Side-chain swaps in a minibinder for ribonuclease VapC

The target is ribonuclease VapC from Cyanobacteriota, a member of a family of bacterial toxins that cleave RNA. The site is a mostly helical surface where hydrophobic side chains lie beside charged and polar ones.

Target sequence: MDALMRLLLDTNVLIDVLKGETTARDWLEEQQQPAVSVITWIEVLVGCRTAESQTVEAWLDSFERLSLDRDVARESVQARRRHGLKVPEAIILATARCHGLALATRNSKDFPLSLGDVLHPYSL

Starting binder, 63 residues: EVTSIQFIMLYTFIKQARKLGAPAAEIRAEARRILRMMESGRYTNEELQEVMDAFHEEVRARQ

Predicted structure:
Amino acid sequence: MDALMRLLLDTNVLIDVLKGETTARDWLEEQQQPAVSVITWIEVLVGCRTAESQTVEAWLDSFERLSLDRDVARESVQARRRHGLKVPEAIILATARCHGLALATRNSKDFPLSLGDVLHPYSL
Amino acid sequence: EVTSIQFIMLYTFIKQARKLGAPAAEIRAEARRILRMMESGRYTNEELQEVMDAFHEEVRARQ
Repeated sequence: MDALMRLLLDTNVLIDVLKGETTARDWLEEQQQPAVSVITWIEVLVGCRTAESQTVEAWLDSFERLSLDRDVARESVQARRRHGLKVPEAIILATARCHGLALATRNSKDFPLSLGDVLHPYSL
Repeated sequence: EVTSIQFIMLYTFIKQARKLGAPAAEIRAEARRILRMMESGRYTNEELQEVMDAFHEEVRARQ
């Protein structure tokens, strides 16, 4: 059995779910063991209400959280230089690349399909 | 019907139940029961979480 390519979820996908977008919810339920970067983990929690943060954190912890280690940091420098990404986006892309994942994102401006390891999961 | 918070509660419940090794059919049945409770509007999120936690504890106790 070849493993299906696992996906790294960008922040905007998780925010769509929290906003109640049924398209995003349905799409997420189809994914096998998706992962998140530390950047996305932080960005989602920063934006949530204090009363909801424990529930949101438990949900985020149900995904595999991939560390910003030395290899990811080094790749982030290259991603910024090659693609002109701001540092948070460079870290997200580098996290996916270091772990052999495709990045699932609606941000087509920063992450066009031409990068080769990007998926645009749905339109709203 | 189901709020965003309720959706992520159910998502997390299913993932944890699967991680604990509960049979898929049992997880589906319990998830459907919890979804009906959510849709009824009769339960607080705290009460729903208690139901979820009880199921997880029952599954853990089998091992």

All structures and outcomes here are computed rather than measured, and a change in binding means a change in how a structure prediction model rates the interface.

The binder starts out engaging the target through its first helix. Its S4, F7 and I8 meet target L18, V17 and V56 respectively, with I5 against target E52. Farther along, binder Y11 and T12 join I8 around target W59, and binder K15 reaches target S62. Every swap is in the binder, and each variant is built on, and compared with, the best design so far.

The first variant combines S4->L and Y11->F. S4 hydrogen-bonds to target R25 and the backbone of L18 and G20, while Y11 lies against target L28, W59 and F63. Predicted affinity falls sharply, and the model cannot place the binder with confidence. Both swaps remove a hydroxyl, and leucine cannot make serine's side-chain hydrogen bonds, but either swap could be responsible.

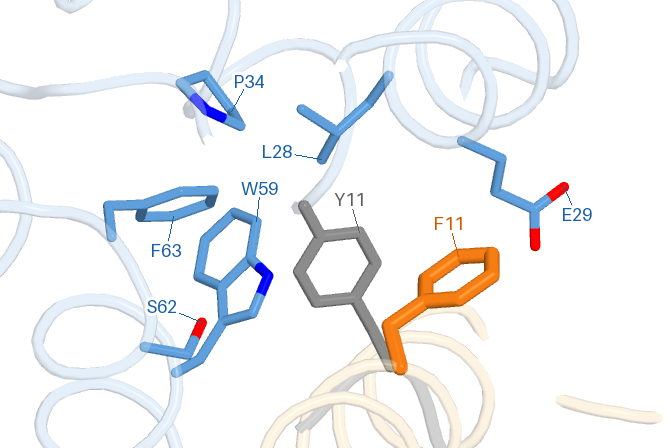
Y11->F laid onto the earlier pose near target L28, W59 and F63, with the old side chain gray, the new one orange and target residues blue. Only one of the repeated predictions is pictured each time, with dashes for its possible hydrogen bonds; the discussion ignores those that don't recur across predictions.

Next come F7->D, Y11->F and K15->T. F7 rests on target V17, R25 and E29, Y11 on the patch around target W59, and K15 on target S62. The variant scores far below the starting design. D7 forms a salt bridge with target R25 but leaves V17 and E29, and binder S4 loses its bond to target G20. Since F11 and T15 keep the old contacts, losing the ring at position 7 is a plausible cause.

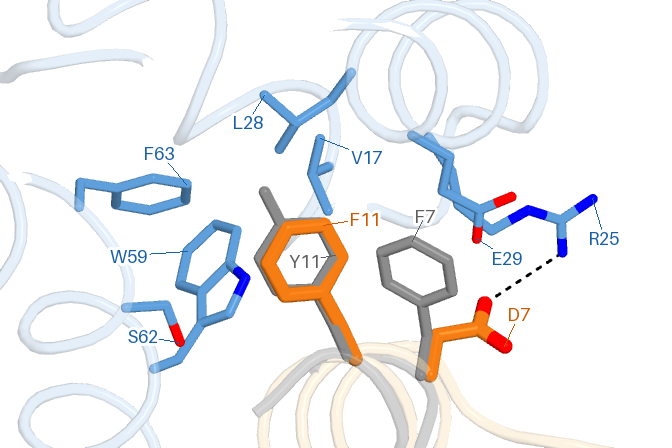
Y11->F and F7->D beside target V17, R25, E29 and W59.

E1->D is paired with F7->W. E1 has no steady target partner, and F7 covers target V17, R25 and E29. Predicted affinity rises, and both swaps are carried forward. D1 stays free and W7 touches the same residues, although binder S4 lets go of target G20. The larger ring probably covers the valine and the aliphatic stems of the charged side chains more fully, but its effect is not isolated.

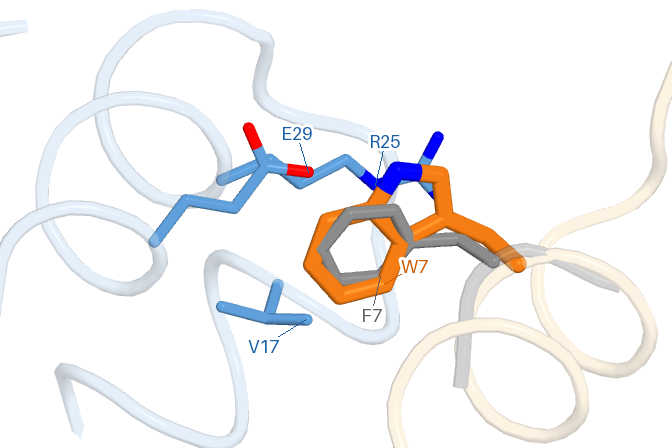
F7->W against target V17, R25 and E29.

K19->R, in the binder's first helix, comes with A54->R and E57->A in its third. None of the old residues holds a target contact. The combination is predicted to improve binding and becomes the best design so far. R19 now hydrogen-bonds to the backbone of target S62, while R54 and A57 remain outside the interface. Arginine's reach may help, though the third-helix swaps could also contribute.

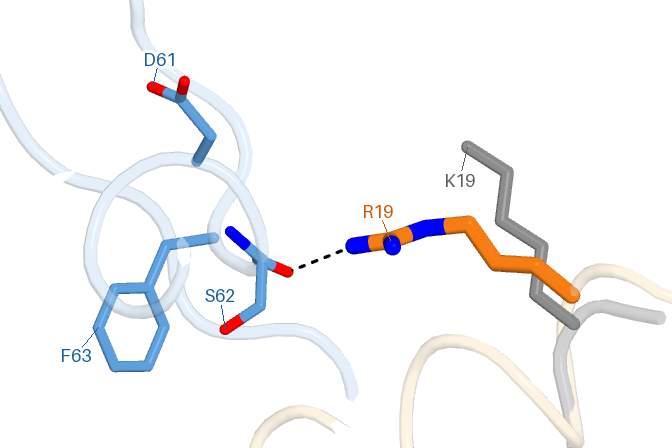
K19->R near target D61, S62 and F63.

The next variant makes I8->Y and R19->N. I8 nestles among target L18, T55, V56 and W59, and R19 bonds to the backbone of target S62. Binding is predicted to be severely impaired, with no reliable placement. Tyrosine may be too bulky for the space isoleucine fills, and asparagine may be too short to reach the target backbone.

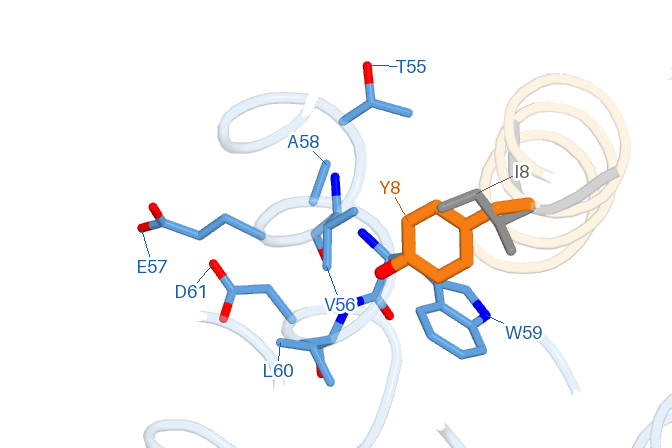
I8->Y laid onto the earlier pose beside target T55, V56 and W59.

W7->F is tried with T12->V. In the best design so far, W7 touches target L28 as well as V17, R25 and E29, and T12 touches target A58 and W59. Predicted affinity falls. F7 misses target L28 and V12 misses target A58, although binder S4 regains its bond to target G20. Either loss of packing could account for the drop.

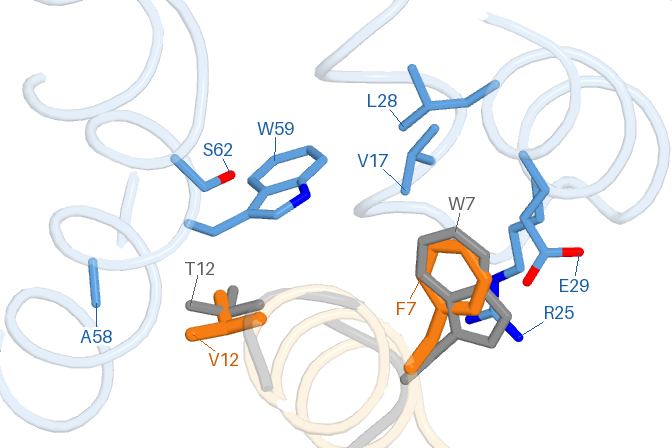
W7->F and T12->V with target V17, L28, A58 and W59.

I5->K and I8->Y replace the isoleucine against target E52 and the one between target L18, T55, V56 and W59. By the model, this variant is much less likely to bind, and its position is uncertain. Lysine could in principle pair with the glutamate, but a second large drop involving Y8 suggests that this ring fits poorly.

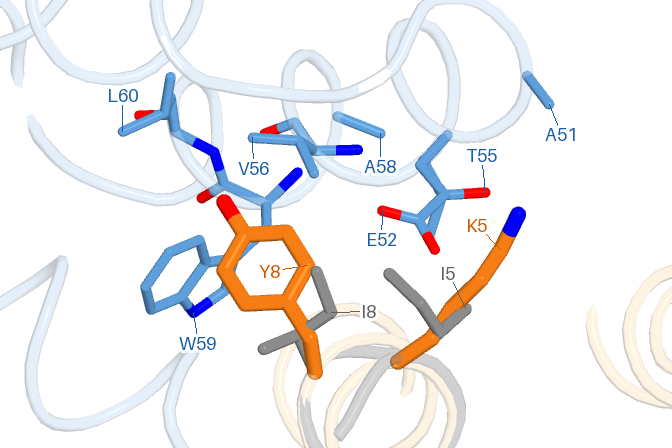
I8->Y and I5->K laid onto the earlier pose near target E52, V56 and W59.

W7->Q and I8->V alter neighbours that together span target V17, L18, R25, L28, E29, T55, V56 and W59. The pair scores far below the best design so far and yields no dependable complex. Glutamine gives up the flat aromatic face and valine is a carbon shorter than isoleucine, so both may thin the hydrophobic packing.

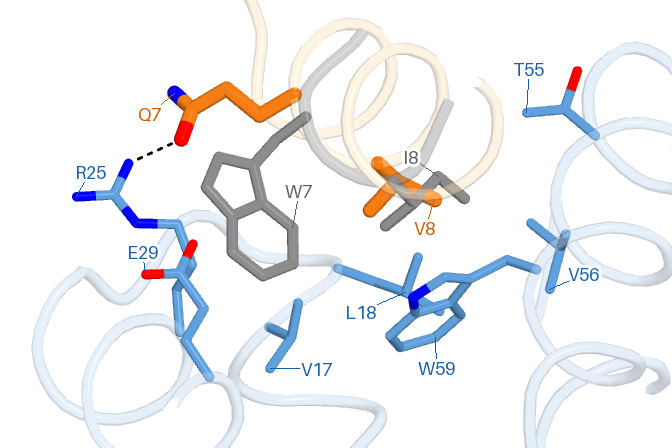
I8->V and W7->Q among target V17, L18, R25 and W59.

I14->T, in the first helix, and L35->K, in the second, change residues with no steady hold on the target. Predicted affinity rises, and both swaps are kept. Neither new residue makes a lasting target contact, so direct contacts do not explain the gain. A subtle change in how the binder's helices sit together is one possibility.

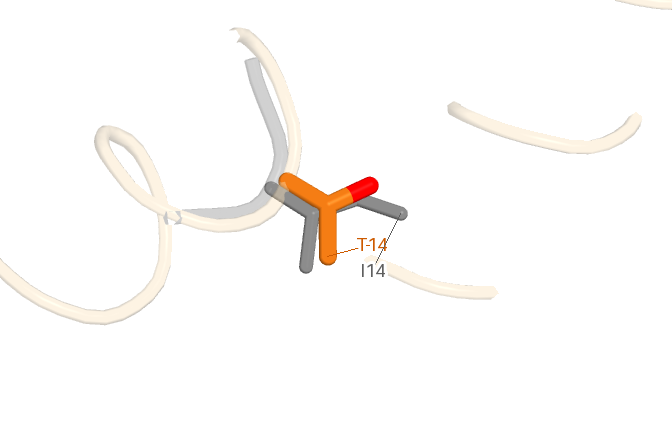
I14->T, with no target residue close enough to be drawn.

I8->Q, Y11->L and K15->R follow. I8 and Y11 both lean on target W59 and its hydrophobic neighbours, and K15 meets target S62. Predicted affinity falls steeply, and the model finds no convincing arrangement. A polar amide at position 8 would be costly to bury, and leucine lacks tyrosine's aromatic surface, though the swaps cannot be judged separately.

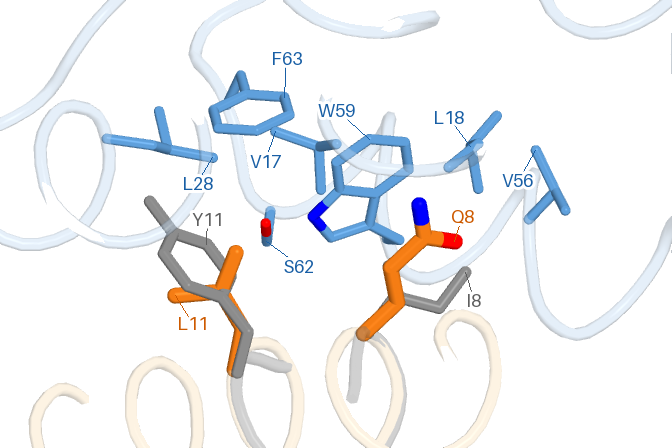
I8->Q and Y11->L laid onto the earlier pose near target L18, L28, W59 and F63.

Another variant carries S4->F, Y11->I and K15->F. S4 bonds to target R25 and the L18 backbone, Y11 contacts target L28, W59 and F63, and K15 lies on target S62. These swaps are predicted to impair binding greatly, leaving no trustworthy contacts to inspect. Extra hydrophobicity seems a poor substitute for serine's hydrogen bonds and tyrosine's shape.

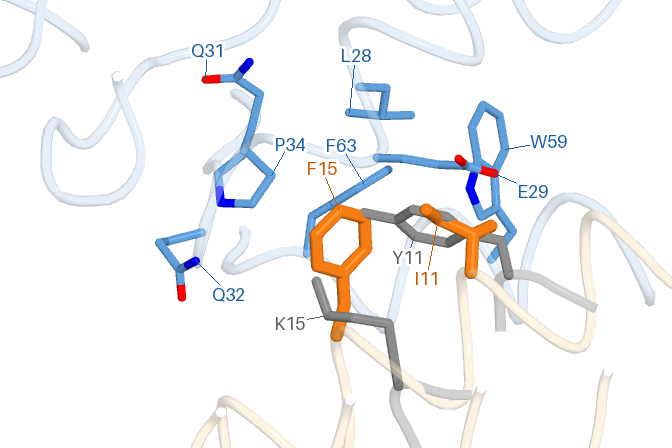
Y11->I and K15->F with target L28, P34, W59 and F63.

I5->F, Y11->I and K15->R are made together. I5 now touches target T55 as well as E52, Y11 covers target L28, W59 and F63, and K15 meets target S62. The variant scores far below the best design so far. F5 keeps its partners and R15 adds a bond to the backbone of target D61, but I11 retains only target W59. Binder W7 gains a bond to target E29, while binder S4 trades target L18 and R25 for the V17 backbone. Those distant changes suggest that the helix shifts, perhaps because position 11 is underfilled.

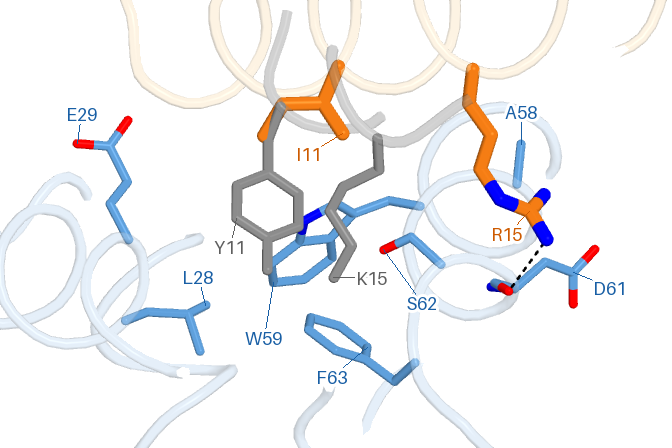
Y11->I and K15->R beside target W59, D61, S62 and F63.

W7->F is next combined with V51->I. W7 lies across target V17, R25, L28 and E29, whereas V51, in the third helix, has no steady target partner. Predicted affinity is about unchanged, and the swaps are not kept. F7 loses target L28 and binder I5 loses target T55. New hydrogen bonds, from binder S4 to the target G20 backbone and from the binder V2 backbone to target R25, may compensate. Phenylalanine thus looks tolerable, which casts some suspicion on T12->V in the earlier pairing.

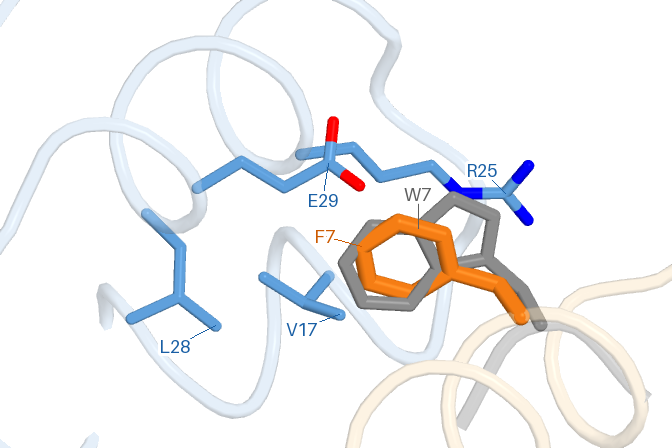
W7->F against target V17, R25, L28 and E29.

I5->R and W7->D put charges where isoleucine meets target E52 and T55 and tryptophan meets target V17, R25, L28 and E29. The model finds binding far less likely and settles on no clear pose. Each new charge has an opposite one nearby on the target, but exposed salt bridges probably cannot repay the lost packing.

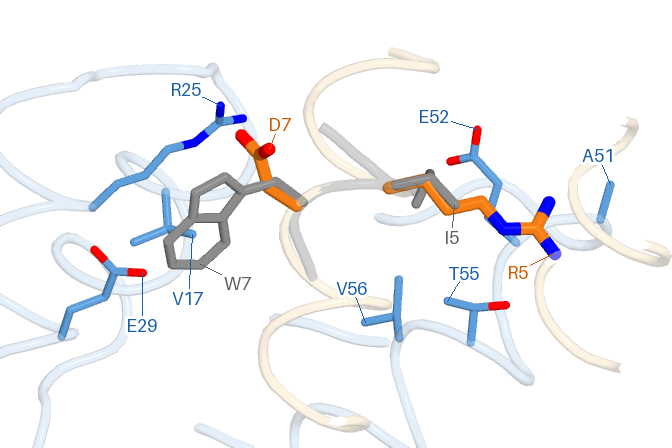
W7->D and I5->R laid onto the earlier pose near target R25, E29 and E52.

S4->R comes with T12->V. S4 hydrogen-bonds to target R25 and the L18 backbone, and T12 at this stage touches only target W59. Predicted affinity falls a long way. R4 forms a salt bridge with target E52 in place of the serine's contacts, while V12 stays on target W59. The lost hydrogen bonds are the likelier cause, although valine may add to the cost.

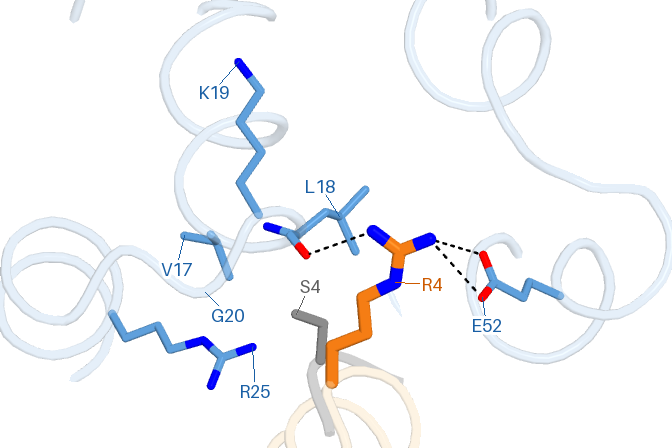
S4->R among target L18, G20, R25 and E52.

W7->F is then joined by R42->E. W7 spans target V17, R25, L28 and E29, and R42 sits in a binder loop outside the interface. The variant scores level with the best design so far, which stays in place. Again the binder loses packing on target L28 and T55 while its S4 gains the bond to target G20, apparently an even trade. E42 finds no steady target partner.

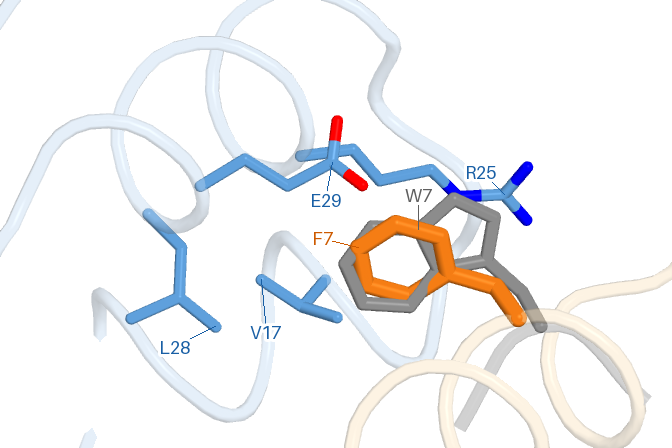
W7->F with target V17, R25, L28 and E29.

I5->K and Y11->F change the residues lying on target E52 and T55 and on target L28, W59 and F63, respectively. Together they are predicted to impair binding strongly. K5 makes a salt bridge with target E52, and F11 keeps its partners and adds target E29, but binder S4 no longer packs against target L18. The contacts hardly explain so large a drop; isoleucine's shape, tyrosine's hydroxyl or both may matter.

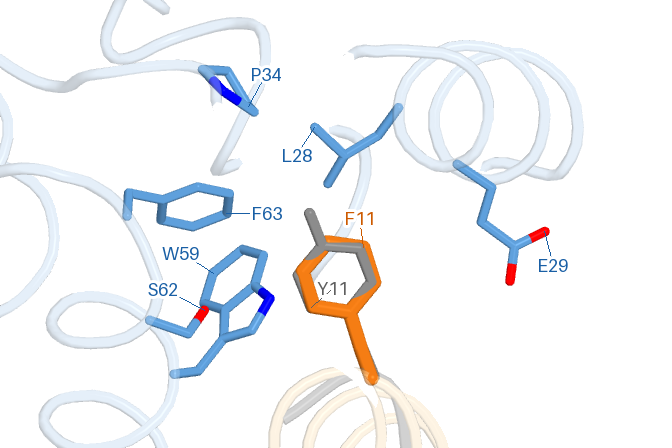
Y11->F beside target L28, E29, W59 and F63.

I8->F and Y11->W enlarge residues that share target W59, with I8 also against target L18, T55 and V56 and Y11 against target L28 and F63. Predicted affinity drops heavily, and the binder has no well-defined seat. The larger rings may crowd a surface that is already well filled.

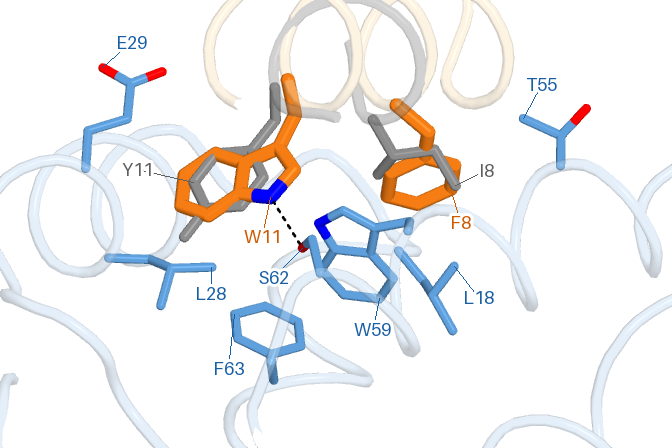
Y11->W and I8->F around target L18, L28, W59 and F63.

I5->N and W7->Y replace the isoleucine on target E52 and T55 and the tryptophan on target V17, R25, L28 and E29. The variant scores far below the best design so far. N5 keeps the same neighbours, Y7 hydrogen-bonds to target E29 but misses L28, and binder S4 loses its packing on target L18. Because phenylalanine also misses L28 at little apparent cost, added polarity at either position is the more plausible reason.

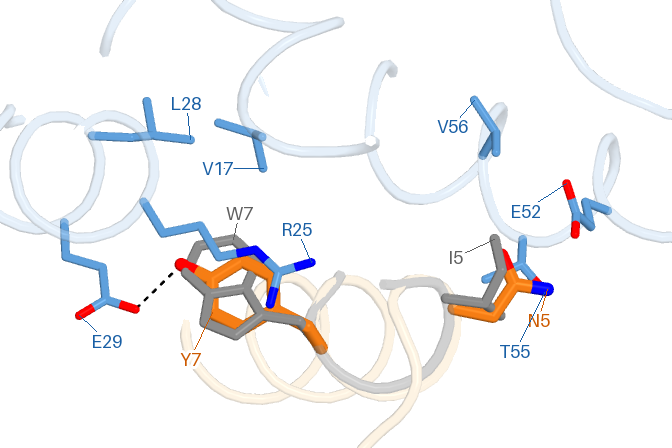
W7->Y and I5->N near target R25, E29, E52 and T55.

The best design overall carries E1->D, F7->W, I14->T, K19->R, L35->K, A54->R and E57->A. It scores far above the start, and its predicted interface is confident. Of the changed residues, only W7 makes steady target contacts in the final model, where the bond from binder R19 to target S62 no longer shows.

Final binder: DVTSIQWIMLYTFTKQARRLGAPAAEIRAEARRIKRMMESGRYTNEELQEVMDRFHAEVRARQ

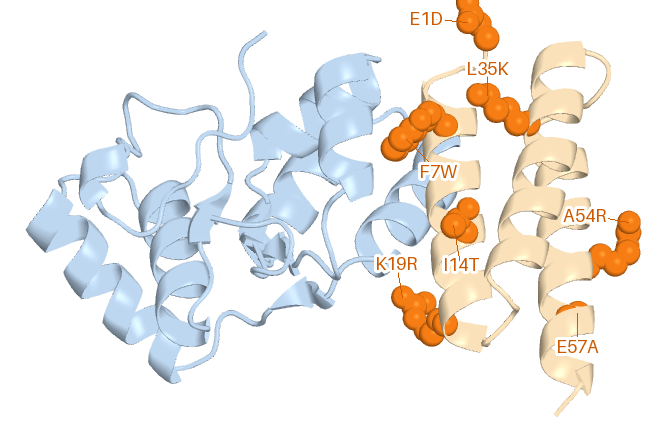
The whole final complex, with the target pale blue, the binder pale orange and side chains that differ from the start as orange spheres.

The predictions favor a helix that presents a closely fitted, largely hydrophobic face to this target. At binder position 4 they favor a small serine that can hydrogen-bond to target R25 and the L18 backbone. Position 7 suits tryptophan or phenylalanine across target V17, R25 and E29, with tryptophan also reaching L28. Isoleucine is favored at position 5, against target E52 and T55, and at position 8, among target L18, T55, V56 and W59. Tyrosine is favored at position 11, on target L28, W59 and F63. Binder T12 and K15 complete the face at target W59 and S62.

The swaps always come in groups, so these preferences are inferences. Still, every variant that alters position 4, 5, 8 or 11 is predicted to bind far more weakly. The predictions argue against bulk at position 4, a change of size or polarity at 8, loss of the ring at 7 or 11, and trading close packing for salt bridges to target R25 or E52. They favor preserving this face and exploring the positions around and behind it.